# Fitting a nanobody loop to a GRAM domain

This site on the GRAM domain-containing protein of Paenibacillus pini poses a mixed chemical problem. A binder must pair with exposed strand backbone, cover nonpolar side chains, and accommodate an asparagine and lysines nearby.

Target sequence: MQMKTTGEILLTKPANLFRGMEAVGGKLKITGDRVIFNATRLNVQRDSLEIPMSDIQEVERRNTLRIVPNGITIKLRSGKEYRFVIKDRDQVIELIHNKIGK

Starting nanobody, numbered sequentially along the chain: DVQLVESGGGLVHPGGSLRLSCAASGRTSSLGSMGWFRQAPGKDREFVAAILLRSGNTYYADSVQGRFTISRDNDKNSVYLQMNSLKPEDTAVYYCAAVPYALDNSDDDFYNYWGRGTQVTVSS

All structures and binding outcomes here come from prediction, and none from measurement. The starting design, our first baseline, engages the target through its CDR3 loop.

## Asp109 to Trp and Phe110 to Ile

The modelled interface deteriorates. The mutant has no reliable pose, having given up Asp109's salt bridge to target Lys87 and the Phe110 ring that covers target Pro14, Ala15, Asn16 and Val85. Either loss could matter.

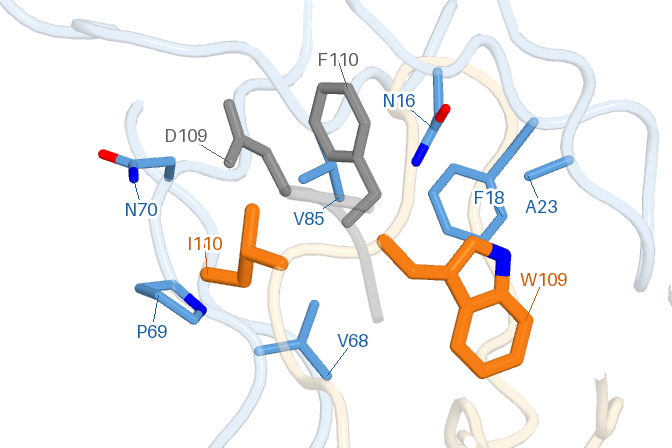
Asp109 to Trp and Phe110 to Ile, overlaid on the baseline pose near target Asn16, Phe18 and Val85, with old side chains gray, new ones orange and target residues blue. Dashes in these pictures mark polar contacts in a single prediction; some don't hold up in repeat predictions, and the text doesn't count them.

## Asn105 to Phe and Asp107 to Ala

The predicted effect is negative, and placement becomes uncertain. Asn105 hydrogen-bonds to target Asn16, which phenylalanine cannot do. Asp107 only grazes target Pro14, so the lost amide seems the likelier cause.

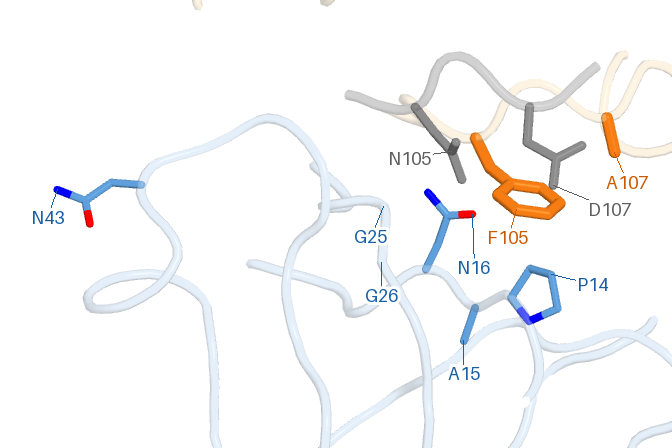
Asn105 to Phe and Asp107 to Ala beside target Pro14, Asn16 and Gly25.

## Tyr59 to Met and Asn112 to Val

Again the modelled interface deteriorates, leaving no dependable pose. Tyr59, in CDR2, has no stable contact, and Asn112 merely brushes target Ile67, Val68 and Pro69. These contacts do not explain the result.

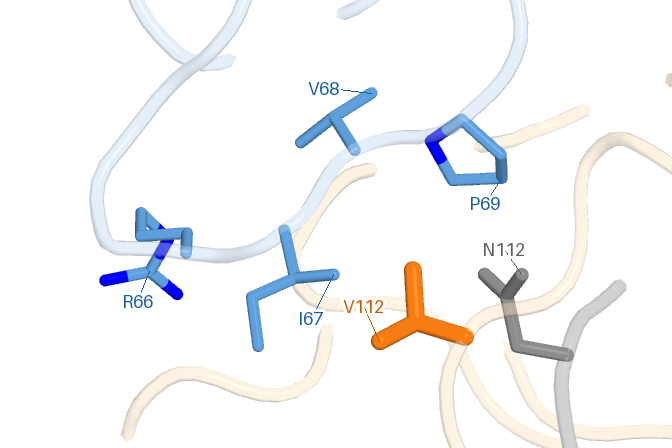
Asn112 to Val near target Ile67, Val68 and Pro69.

## Tyr101 to Phe and Asp104 to Tyr

This pair has a negative predicted effect and no settled pose. Phenylalanine lacks the hydroxyl with which Tyr101 can hydrogen-bond to target Asn16. Tyrosine at 104 might also crowd the backbone pairing with target Ala23 and Gly25.

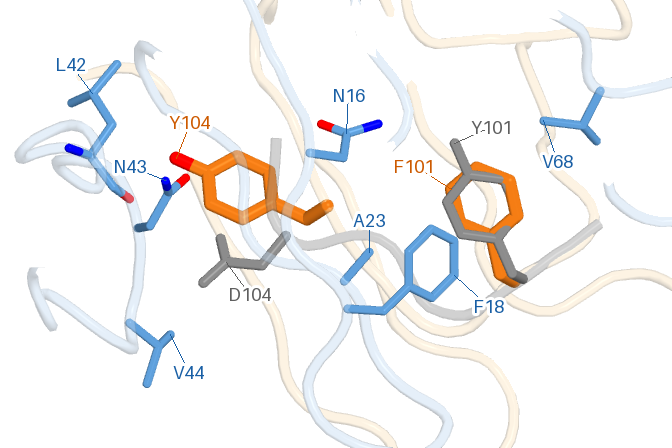
Tyr101 to Phe and Asp104 to Tyr, overlaid on the baseline pose near target Asn16, Ala23 and Leu42.

## Asp104 to Leu and Phe110 to Asp

The modelled interface deteriorates, and the binder cannot be placed reliably. Aspartate brings charge to the largely nonpolar patch under Phe110, which is plausibly costly. Leucine's share cannot be separated.

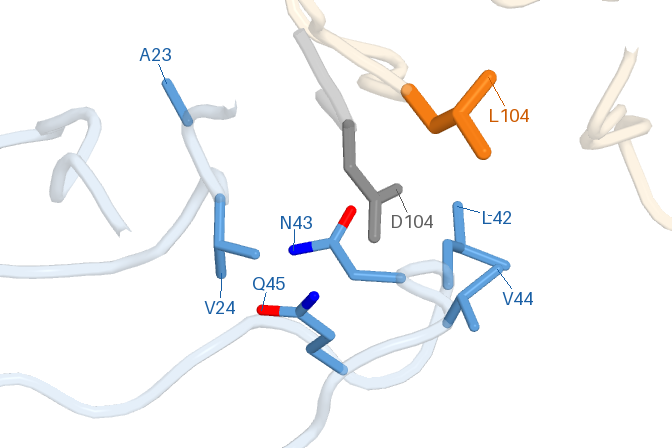
Asp104 to Leu, overlaid on the baseline pose near target Ala23, Val24 and Leu42.

## Ala102 to Trp and Asp109 to Tyr

Here the predicted effect is negative, with no trustworthy pose. Ala102 lies against target Glu22 and pairs with the backbone of target Ala23, where an indole may not fit. The salt bridge from Asp109 is also removed.

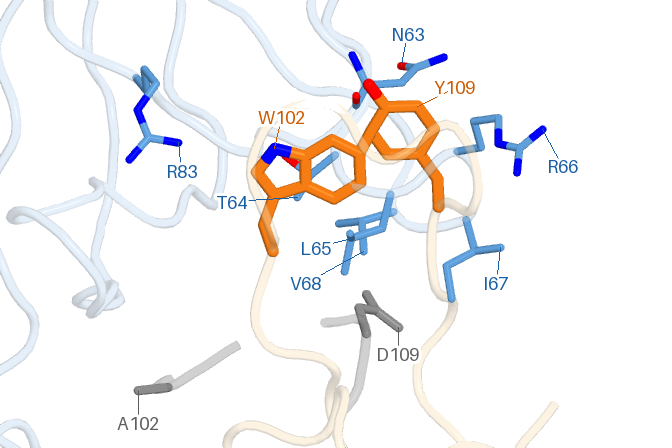
Ala102 to Trp and Asp109 to Tyr, overlaid on the baseline pose near target Leu65, Ile67 and Val68.

## Asp104 to Val and Asn112 to Leu

The modelled interface improves, and this mutant becomes the baseline. Val104 keeps the backbone bonds to target Ala23 and Gly25 and adds contact with target Leu42. A compact, branched side chain suits strand geometry, perhaps better than the leucine or tyrosine tried earlier. Leu112 only skims target Ile67, though it may contribute.

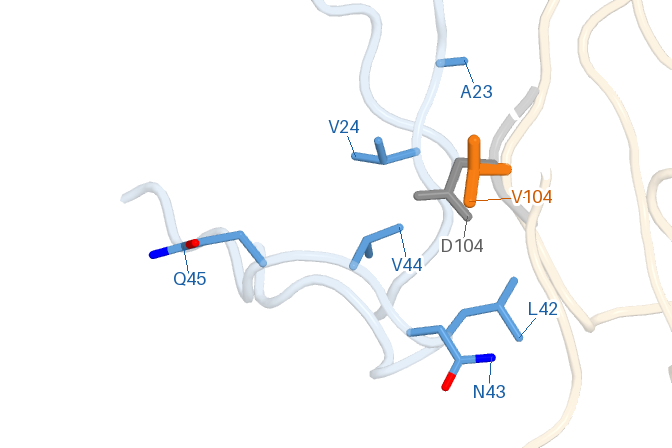
Asp104 to Val beside target Ala23, Val24 and Leu42.

## Asn57 to Arg and Phe110 to Met

The predicted effect is neutral, so the baseline stays. Position 57, in CDR2, makes no lasting contact either way. Met110 covers phenylalanine's patch except for target Lys87. Asp107 gains packing on target Pro14 and a salt bridge to Lys27, while Val104 reaches target Asn43 but loses its bond to Ala23. These shifts may cancel.

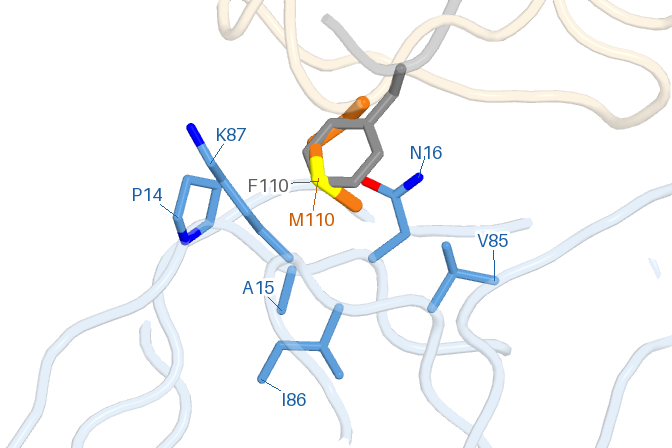
Phe110 to Met among target Pro14, Asn16, Val85 and Lys87.

## Tyr59 to Phe and Pro100 to Val

The modelled interface deteriorates. Pro100 rests on target Ile67 and Val68, whereas valine reaches only Ile67, and Val104 loses its bond to target Ala23. Proline's rigidity may help shape the loop. Position 59 stays peripheral, but its influence is not excluded.

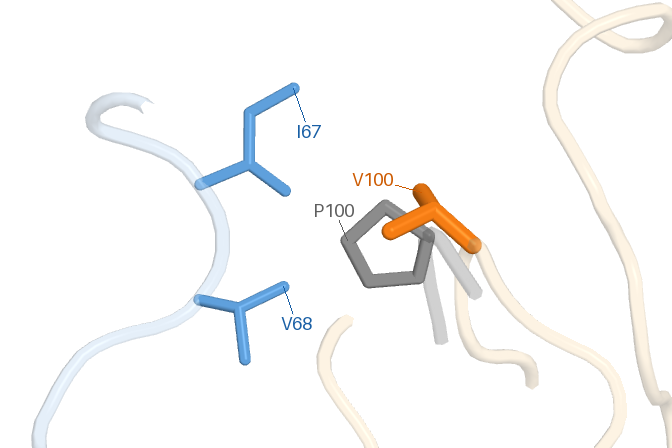
Pro100 to Val against target Ile67 and Val68.

## Ala102 to Gly and Phe110 to Met

The modelled interface holds about level, and neither substitution is kept. Glycine loses contact with target Glu22 but retains the backbone bond to Ala23, suggesting the methyl group is dispensable. Met110 again lets go of target Lys87, as Asp107 engages target Pro14 and Lys27.

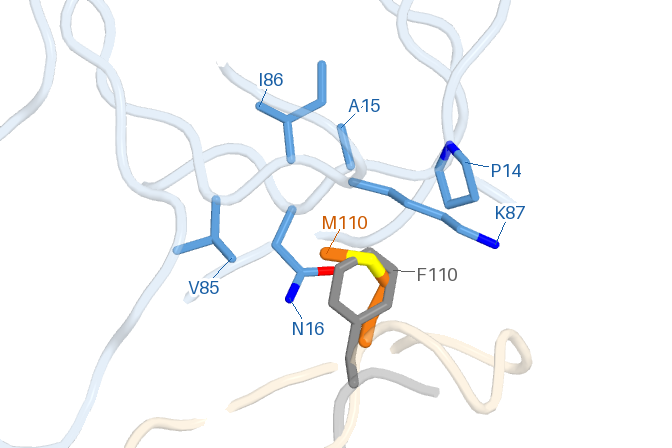
Phe110 to Met near target Ala15, Asn16 and Val85.

## Val104 to Leu and Ser106 to Phe

The predicted effect is strongly negative, with no convincing pose. Val104 packs against target Leu42, which Ser106 just brushes. Enlarging both may overcrowd that corner or disturb the backbone pairing.

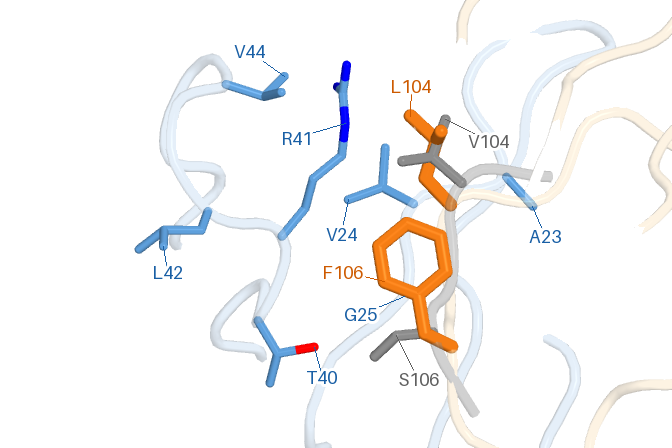
Val104 to Leu and Ser106 to Phe near target Gly25, Thr40 and Leu42.

## Phe110 to Met and Tyr111 to Trp

The modelled interface improves, giving a new baseline. Met110 covers target Pro14, Ala15, Asn16 and Lys87, trading Val85 for Ile86. Asn105 gains a hydrogen bond to the backbone of target Ala15, and Asp107 engages target Pro14 and Lys27, although Val104 loses its Ala23 bond. Neither residue at 111 steadily touches the target. Since the earlier methionine mutants were neutral, tryptophan may help indirectly by shaping the loop.

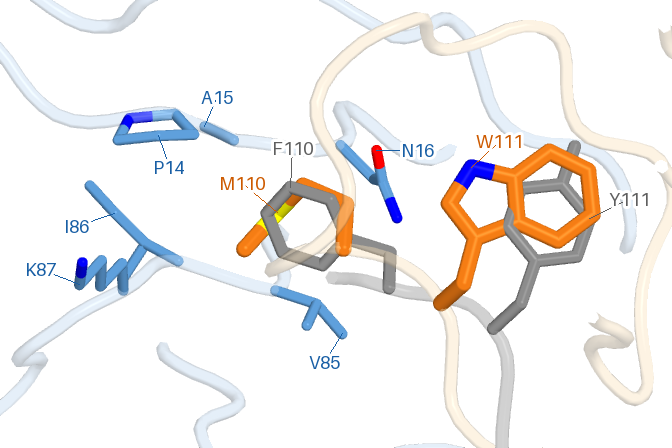
Phe110 to Met and Tyr111 to Trp, with target Pro14, Asn16, Ile86 and Lys87.

## Pro100 to Ile and Asp107 to Thr

The modelled interface deteriorates sharply, and its geometry becomes uncertain. Threonine cannot replace Asp107's salt bridge to target Lys27, and isoleucine removes proline's constraint beside target Ile67 and Val68. Both could contribute.

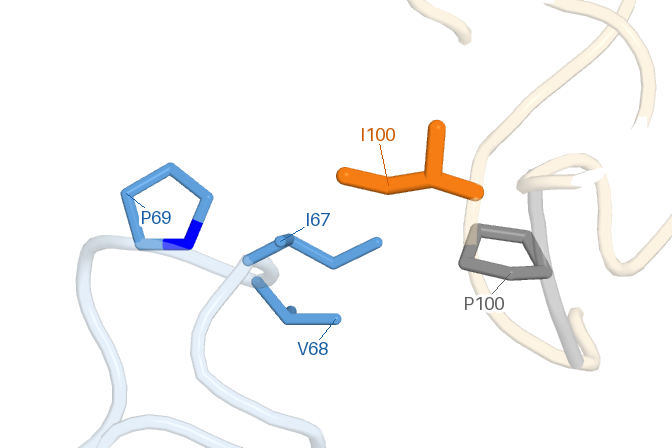
Pro100 to Ile beside target Ile67, Val68 and Pro69.

## Pro100 to Arg and Met110 to Asp

A large negative effect is predicted, with no reliable placement. Both substitutions put charge on nonpolar surface, at target Ile67 and Val68 and around target Pro14 and Ile86. Shedding water there is probably expensive.

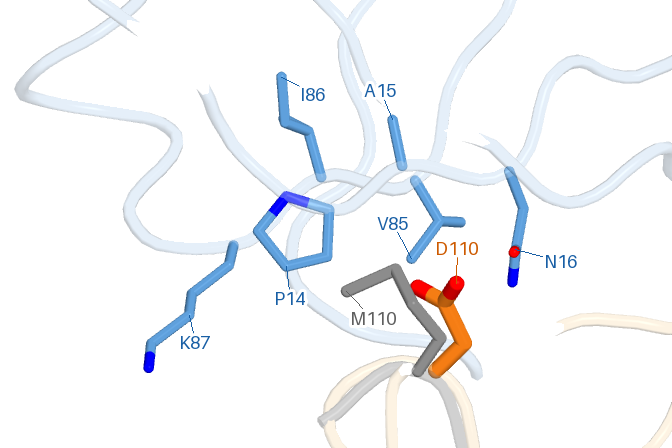
Met110 to Asp, overlaid on the baseline pose near target Pro14, Ile86 and Lys87.

## Tyr101 to Val and Asp109 to Gly

The modelled interface deteriorates badly, leaving the pose unresolved. Valine can neither bond to target Asn16 nor, presumably, span target Phe18, Ala23 and Val68 as tyrosine does. Glycine removes the side chain facing target Lys87 and may loosen the loop.

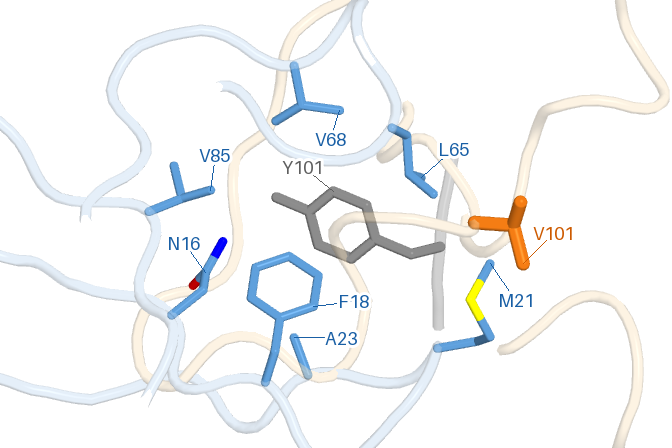
Tyr101 to Val, overlaid on the baseline pose near target Asn16, Phe18 and Val68.

## Ser106 to Asp and Asp109 to Ser

The predicted effect is positive, and both substitutions enter the baseline. Asp106 packs against target Leu42, which serine only grazed. Ser109 still touches target Lys87 without the salt bridge, so that ion pair is dispensable here. The loop's negative charge effectively moves, but neither substitution can be credited alone.

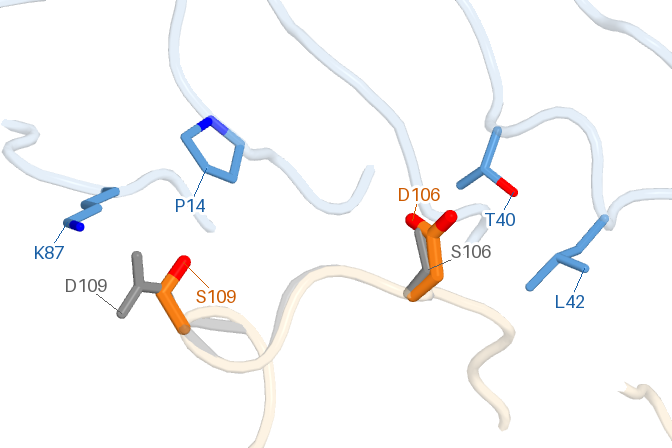
Ser106 to Asp and Asp109 to Ser near target Thr40, Leu42 and Lys87.

## Leu103 to Phe and Met110 to Phe

The modelled interface deteriorates severely, with no dependable pose. Leu103 fits against target Asn16 and Ala23, where a ring may be too bulky. Earlier baselines accommodated Phe110, which points toward position 103, although the loop has since changed.

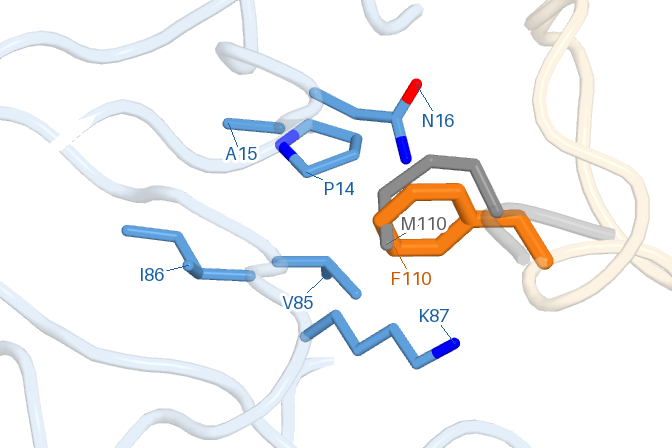
Met110 to Phe near target Pro14, Asn16 and Ile86.

## Leu103 to Tyr and Ser109 to Gln

The predicted effect is strongly negative, and placement is again doubtful. Another ring at 103 fits the idea of crowding at target Asn16 and Ala23, but the longer glutamine beside target Lys87 could also be responsible.

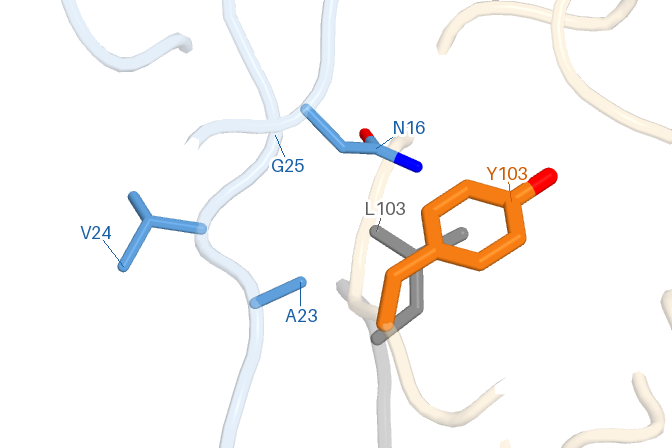
Leu103 to Tyr beside target Asn16, Ala23 and Gly25.

## What the target asks of a binder

The best design carries Val104, Asp106, Ser109, Met110, Trp111 and Leu112. Its modelled interface improves greatly on the start, though it is predicted with only moderate confidence.

Final sequence: DVQLVESGGGLVHPGGSLRLSCAASGRTSSLGSMGWFRQAPGKDREFVAAILLRSGNTYYADSVQGRFTISRDNDKNSVYLQMNSLKPEDTAVYYCAAVPYALVNDDDSMWLYWGRGTQVTVSS

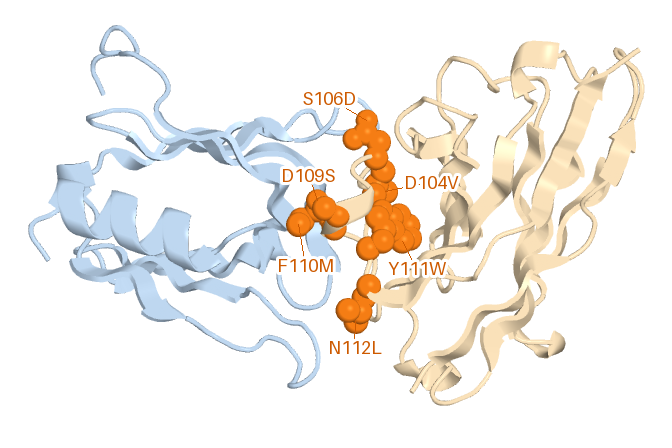
The final complex, with the target pale blue, the binder pale orange and substituted side chains as orange spheres.

The predictions favor a CDR3 that pairs with the backbone of target Ala23 and Gly25 through a small residue at 102 and valine at 104. Target Asn16 takes hydrogen bonds from Tyr101 and Asn105, with Leu103 packed alongside, and Tyr101 also covers target Phe18, Leu65 and Val68.

Around this core, they favor proline at 100 against target Val68, methionine or phenylalanine at 110 over target Pro14 and Ala15, aspartate at 107 for target Lys27, and serine or aspartate at 109 beside target Lys87. Val104, Asp106 and framework Phe47 cover target Leu42, while Leu112 rests on target Pro69 and Trp111 may support the loop indirectly.

They disfavor rings at 102 through 106, charge at 100 or 110, and replacing Pro100 or Tyr101. Because every mutant pairs two substitutions, these preferences remain inferences.